Side-chain choices for a nanobody against MoaC

The target is the probable cyclic pyranopterin monophosphate synthase (MoaC) of Pyrobaculum aerophilum. Its site spans helices, strands and loops, mixing many lysines with acidic and hydrophobic residues.

Target sequence: MIVDISKKPDVFRYARASANADVKKCNTAVAAKAATVASRYLPFLHPLPLSATAWCKDGKFYVEGIAHWQTGVEMDVLFGVLVGLLGSGAVKIENLRVEIKQKQTTPPIIENVNTSEAPITREGDLVASAYGRMKVVNLDIVKNPVEKGHPIYAAQTAAALNAKRLCELLGGPCPSVQHFKIEIITSDSVEVRTFIKARDITPAPEALFSAGVALLTIWDMIKKYEKDENGQYPYTYISELHLD

The binder is a 117-residue nanobody that starts as: EVQLVESGGGLVQPGGSLTLSCAASGFTFSQYELAWYRQAPGKKRELVAYINEGGNITYMKSVKGRFTISRDNAKNSVYLQMNSLRAEDTAVYYCAAMFGEDFIDYWGQGTLVTVSS

Predicted starting complex, target first:
């Protein structure tokens, strides 16, 4: 279920997300663009008119977004960070998190920053596996249906669909997926493992993307239970996401 | 002006029961989701129970089977029936209101529950 927001007023929504990754060149143009279309990939997000900016500094990649709209933008900017890092060639992503989200009646002020692009190189094995781990406060909520649906089954479906869709965001040649497998385990955290076989082109970015999408889909479905008293996510984040 | 006013807190023995109430004013109560949070000394504030505008209920594992959340839209009130109370239930309990999956828009001032022999 996509939640009914038809009666919510428009207010200015701001969020900033970040992750740690060691990349040679940041693809901030891809990140900003991906954030604006996140609702096409994360199945329970509401579409909204997002303005997004991305940058990197000192081993961290950032996306911030602003919308005058009925719903928050934190999931959109998280998705922007994920795709931006994959478009930057990252194979290990750490601490993908919401740094801050805000709701206010006046427009936030942000500086203009230059965007950059990097070509995507697709060298590597035609078989890829990825691992991801997400910290959550309410692990039991993840194990059971919520009003939006079952978080684990929804994440498995979203991941499988998205394994074939990363190149819509990155451009360039697309792997032809020949096999996809996903396993989601709820231990002391939410753990995901993806496995992809592809023809001709390495699916390594798709293994990471599908794992990240699974975790972000779960996060989006449970997010109202994860917020602290100030509406922030101090204890909910993707701690690691990497190729095996 | 929006107000959420909790009442019904107090001292109770282990295994006892208490009913918390939260009276709301200044907003369209029936359109809001309601929750109870609690904060023990030195701990983070945590969700206890949640009831959406349609009456769908979620409990945190620590209270499931012992606590019951309910709402009365005619009285603009949300309740927490607490049974089989334990020492670890000692906390300040807060009423919260939110519109959809957004920020918590309104907080009450809190009511103290002490479970002690």
């Amino acid at each position: 279920m996509i939640v009914d927001i038809s009666k919510k007023p428009d207010v200015f929504r701001y969020a900033r997300a970040s992750a740690n990754a060691d990349v040679k060149k940041c693809n901030t143009a891809v990140a900003a663009k991906a954030a604006t279309v996140a609702s096409r990939y994360l199945p329970f997000l509401h579409p909204l008119p997002l303005s997004a900016t991305a940058w990197c500094k000192d081993g961290k990649f950032y996306v911030e977004g602003i919308a005058h709209w009925q719903t928050g933008v934190e999931m959109d900017v998280l998705f922007g960070v994920l795709v931006g890092l994959l478009g930057s060639g990252a194979v290990k992503i750490e601490n993908l998190r919401v740094e801050i989200k805000q709701k206010q009646t006046t427009p936030p002020i942000i500086e203009n920053v230059n965007t950059s692009e990097a070509p995507i190189t697709r060298e590597g094995d035609l078989v890829a596996s990825a691992y991801g781990r997400m910290k959550v406060v309410n692990l039991d909520i993840v194990k059971n249906p919520v009003e939006k649906g079952h978080p684990i089954y929804a994440a498995q479906t979203a991941a499988a669909l998205n394994a074939k869709r990363l190149c819509e965001l990155l451009g360039g040649p697309c792997p032809s997926v020949q096999h996809f497998k996903i396993e989601i385990i709820t231990s002391d955290s939410v753990e995901v493992r993806t496995f992809i076989k592809a023809r001709d082109i390495t699916p390594a970015p798709e293994a990471l993307f599908s794992a990240g999408v699974a975790l972000l889909t779960i996060w989006d479905m449970i997010k109202k239970y994860e917020k602290d008293e100030n509406g922030q996510y101090p204890y909910t984040y993707i701690s690691e996401l990497h190729l095996d | 002006e929006v107000q959420l006013v909790e009442s019904g807190g107090g001292l109770v023995q282990p295994g006892g029961s208490l009913t918390l109430s939260c009276a709301a004013s200044g907003f369209t109560f029936s359109q809001y989701e309601l929750a109870w949070y609690r904060q023990a000394p030195g701990k983070k504030r945590e969700l206890v129970a949640y009831i959406n505008e349609g009456g769908n209920i979620t409990y945190m594992k620590s209270v499931k089977g012992r606590f019951t959340i309910s709402r009365d839209n005619a009285k603009n009130s949300v309740y927490l029936q607490m049974n089989s109370l334990r020492a670890e239930d000692t906390a300040v309990y807060y009423c919260a209101a939110m519109f959809g999956e957004d920020f918590i828009d309104y907080w009450g001032q809190g009511t103290l529950v002490t479970v002690s022999s």

Numbering runs sequentially along each chain, without an antibody scheme. Every structure and binding effect here is computed rather than measured. Each variant is built on and compared with the baseline, the best design so far.

1. In the binder's CDR3, F103 rests against target K101, Q102, K103 and G231. Does binding rise after F103H? No, it is predicted to fall. Histidine keeps only target K103 and G231, so the smaller, more polar ring probably covers this surface less well.

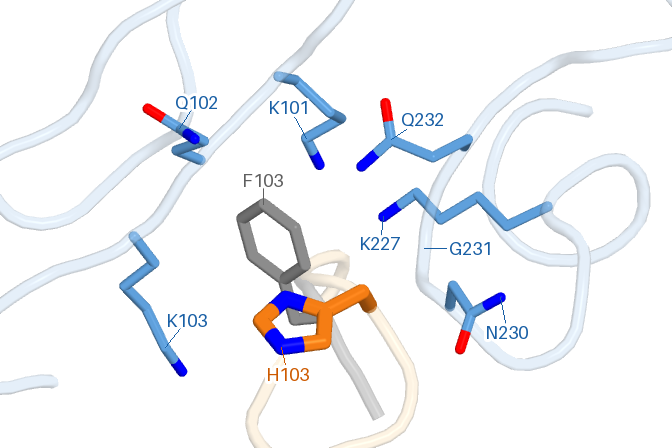
F103H beside target K101, Q102, K103 and G231, with the old side chain gray, the new one orange and target residues blue. These views use one predicted model apiece and draw its polar contacts as dashes; the discussion ignores those that don't recur across predictions.

2. F103Y adds a hydroxyl to that same ring on the target's K101–K103 strand. Good idea or bad idea? Bad idea, as modelled binding drops. Tyrosine hydrogen-bonds to the backbone of target Q102 but loses G231, and binder K61 parts from target D140. The new bond may not repay those losses and the cost of shedding water.

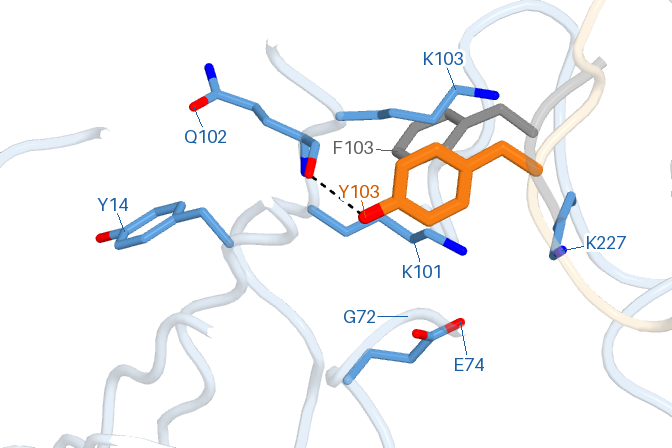
F103Y with target K101, Q102 and K103.

3. F99 in CDR3 lies against target K7 and K8, with a backbone hydrogen bond to K8. Does F99Y weaken or strengthen the association? Neither, by prediction. Tyrosine adds contact with target I5 and a hydrogen bond to the K7 backbone, while binder D102 loses its salt bridge to target K8. Gains and losses plausibly cancel.

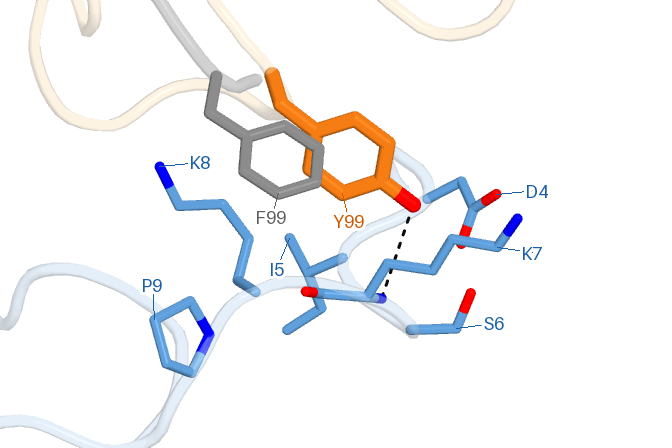
F99Y with target I5, K7 and K8.

4. If you tried F99L, removing the ring beside target K7 and K8, what would you anticipate? The prediction is an improvement, and this becomes the baseline. Leucine touches only target K8 and no new contacts appear, so the contacts do not explain the gain. A smaller aliphatic side chain may simply fit more easily.

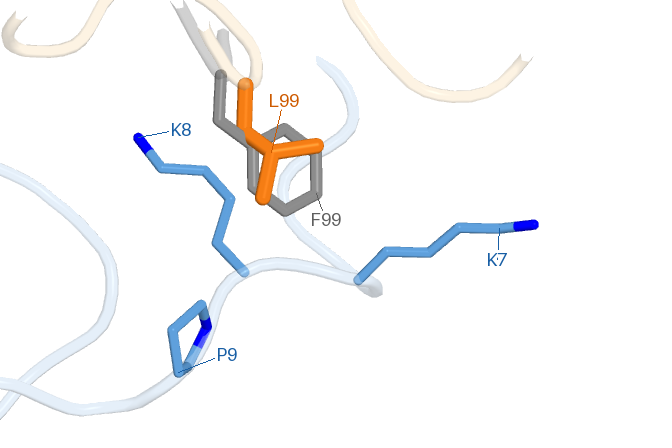
F99L with target K7, K8 and P9.

5. Y59 in CDR2 grazes target I141, and M98 in CDR3 has no lasting contact. Is it true that Y59W+M98Q would impair recognition? True, predicted recognition suffers greatly. W59 still only grazes I141, while Q98 hydrogen-bonds to target K227. Binder R45, E101 and D102 lose packing against target E229, V3 and K8, respectively. The binder may sit differently, but neither mutation can be blamed alone.

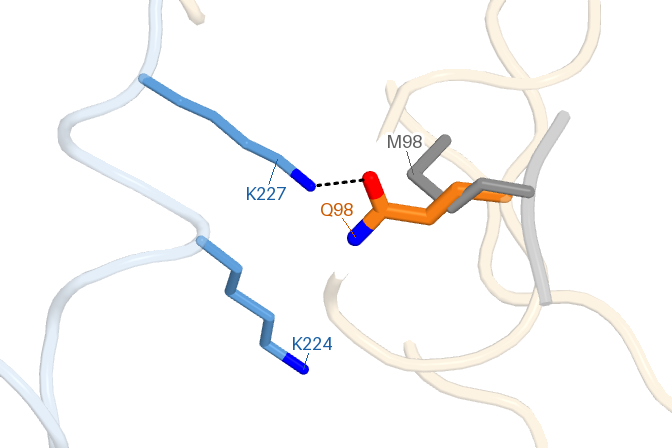
M98Q with target K224 and K227.

6. In CDR3, L99 touches target K8, and D102 forms salt bridges with target K8, R13 and K103. In what direction, if any, would L99V+D102Y move binding? Sharply downward in the model, which yields no reliable arrangement of the complex. Removing an acid from a basic cluster is a likely cause, although valine may contribute.

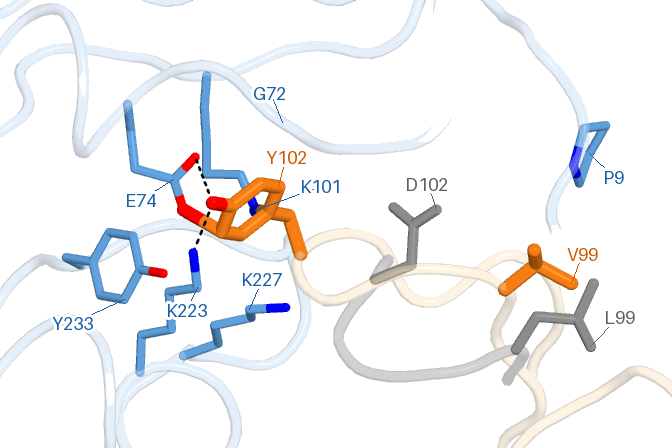
L99V+D102Y with target P9, E74, K101 and K227.

7. Binder M98 lacks a stable partner, while F103 covers target K101–K103, N230 and G231. Does binding rise after M98Q+F103Y? No, computed binding falls. Q98 merely brushes target K224, and Y103 hydrogen-bonds along the strand's backbone but leaves target N230 and G231. Since F103Y also declines alone, tyrosine could account for the result.

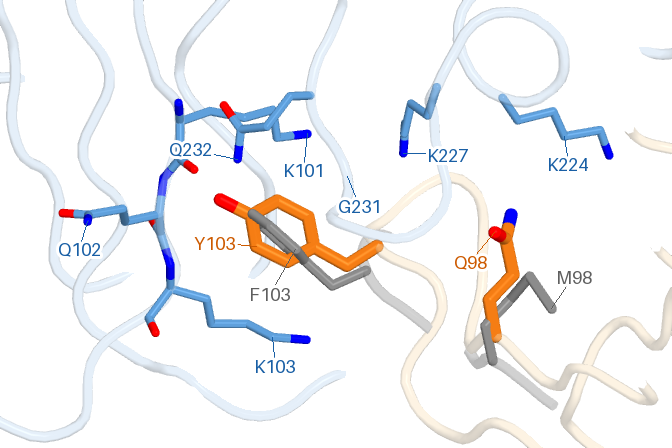
M98Q+F103Y with target K101, Q102, K103 and K224.

8. T58 in CDR2 touches and hydrogen-bonds to target Y225, whereas binder M98 remains unpaired. Is T58V+M98E a good idea or a bad one? A good one: predicted affinity rises, and both mutations join the baseline. V58 nestles against target I141 and Y225, and E98 forms a salt bridge with target K227. A nonpolar group on a hydrophobic patch and an acid beside a lysine could both help, though this variant cannot separate them.

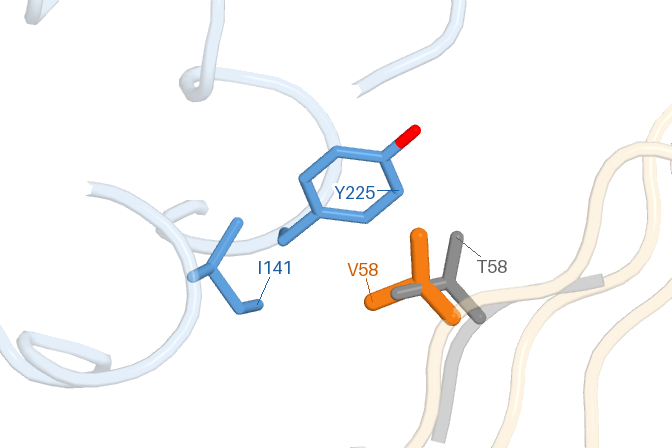
T58V with target I141 and Y225.

9. E33 in CDR1 pairs with target K224 but sits near the like charge of target E147. Does E33N weaken or strengthen the association? It is expected to do neither. Asparagine only skims K224, so losing the salt bridge may offset relief from the repulsion.

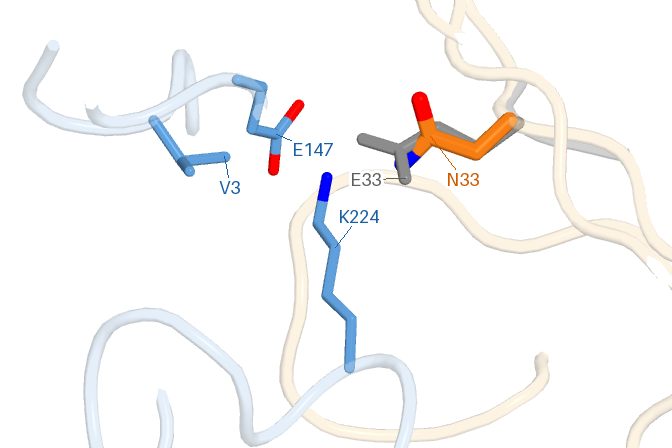
E33N with target V3, E147 and K224.

10. Q31 in CDR1 leans on target K7. What would you anticipate from Q31D? Essentially no change in predicted binding, so Q31 stays. Aspartate keeps the contact and adds a salt bridge to K7, which perhaps only repays the cost of desolvating the charges.

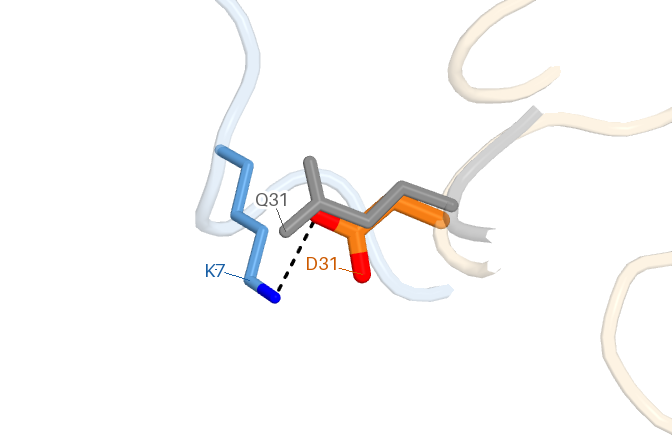
Q31D with target K7.

11. E33D shortens the binder acid that pairs with target K224 near E147. This would impair recognition: true? Not true. Modelled recognition improves, and D33 enters the baseline. It keeps both the salt bridge and the like-charge neighbor. Binder N56 gains a hydrogen bond to the backbone of target E147, and binder G100 a backbone hydrogen bond to target K224. The shorter acid may let nearby loops settle closer while retaining the charge that asparagine lacks.

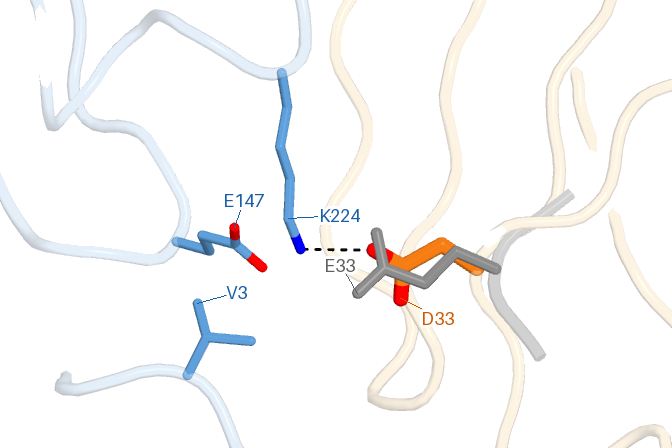
E33D with target V3, E147 and K224.

12. Binder E98 forms a salt bridge with target K227. Which way, if any, would E98Y move binding? Far downward, by prediction. Tyrosine loses the bridge and hardly reaches target K224, and binder N56 loses its bond to target E147. This single mutation suggests that the acid matters, though the ring's bulk may also hurt.

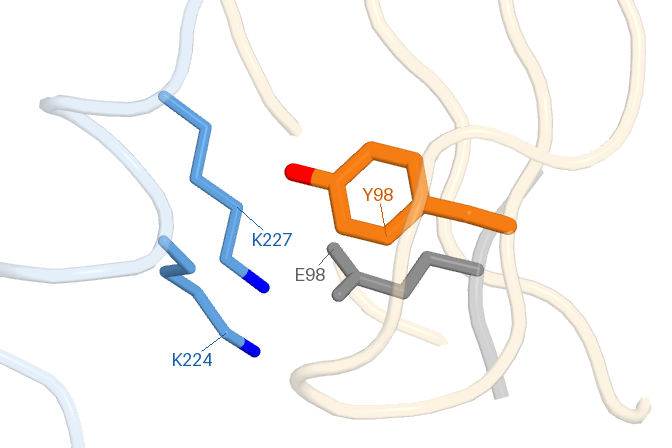
E98Y with target K224 and K227.

13. Binder Y59 makes only glancing contact with target I141. Does binding rise after Y59T? No, it stays flat in the model, and Y59 is kept. Threonine has no consistent target partner, while neighboring binder M60 picks up target N138 and I141. The ring at 59 seems to contribute little directly.

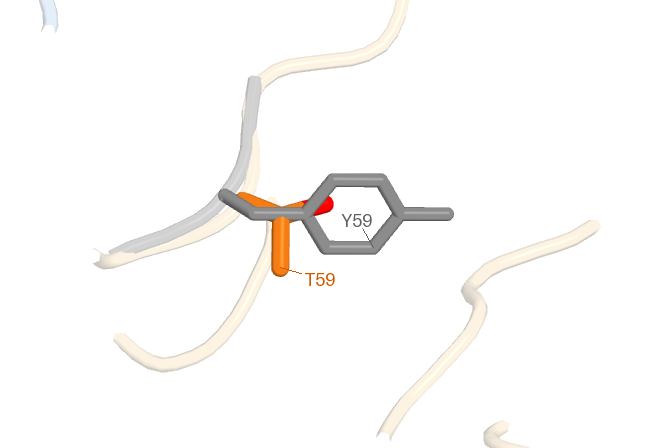
Y59T, with no target residue near enough to be drawn.

14. Binder V58 sits against target I141 and Y225. Is V58M a good idea or a bad one? A bad one, since predicted binding drops, and valine stays. Methionine keeps both partners and reaches target V146, but binder N56 loses its hydrogen bond to target E147, and binder K64 its salt bridge to target D140. The longer side chain may displace its surroundings.

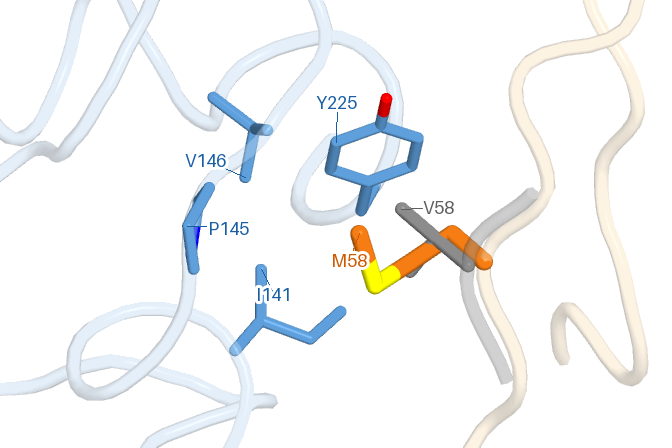
V58M with target I141, V146 and Y225.

The best design overall is variant 11, which carries E33D+T58V+M98E+F99L. It is predicted to bind far better than the start, with a confidently modelled interface.

Its sequence is: EVQLVESGGGLVQPGGSLTLSCAASGFTFSQYDLAWYRQAPGKKRELVAYINEGGNIVYMKSVKGRFTISRDNAKNSVYLQMNSLRAEDTAVYYCAAELGEDFIDYWGQGTLVTVSS

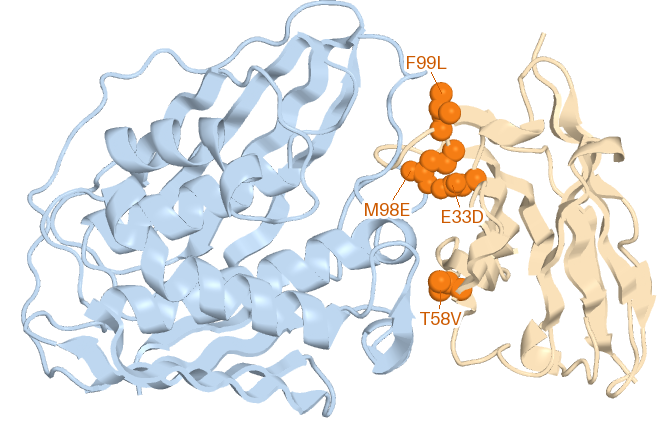
The whole final complex, with the target pale blue, the binder pale orange and side chains that differ from the start as orange spheres.

Against this target, the predictions favor well-placed acids facing basic residues. Binder D33 pairs with target K224, binder E98 with target K227, binder E101 with target K148, binder D102 with target K8 and R13, and binder D105 with target K103. An extra salt bridge from binder position 31 brings no evident benefit.

They also favor nonpolar side chains of suitable size: valine at 58 against target I141 and Y225, leucine at 99 beside target K7 and K8, and phenylalanine at 103 along target K101–K103. Binder L47 and Y50 also cover target Y225, and binder R45 and W107 meet target E229, though these positions are untested.

The predictions argue against histidine or tyrosine at binder position 103, methionine at 58 and tyrosine at 98, as well as the pairs Y59W+M98Q and L99V+D102Y. They tend to favor a side chain that fits with the surrounding interface over one that merely adds contacts.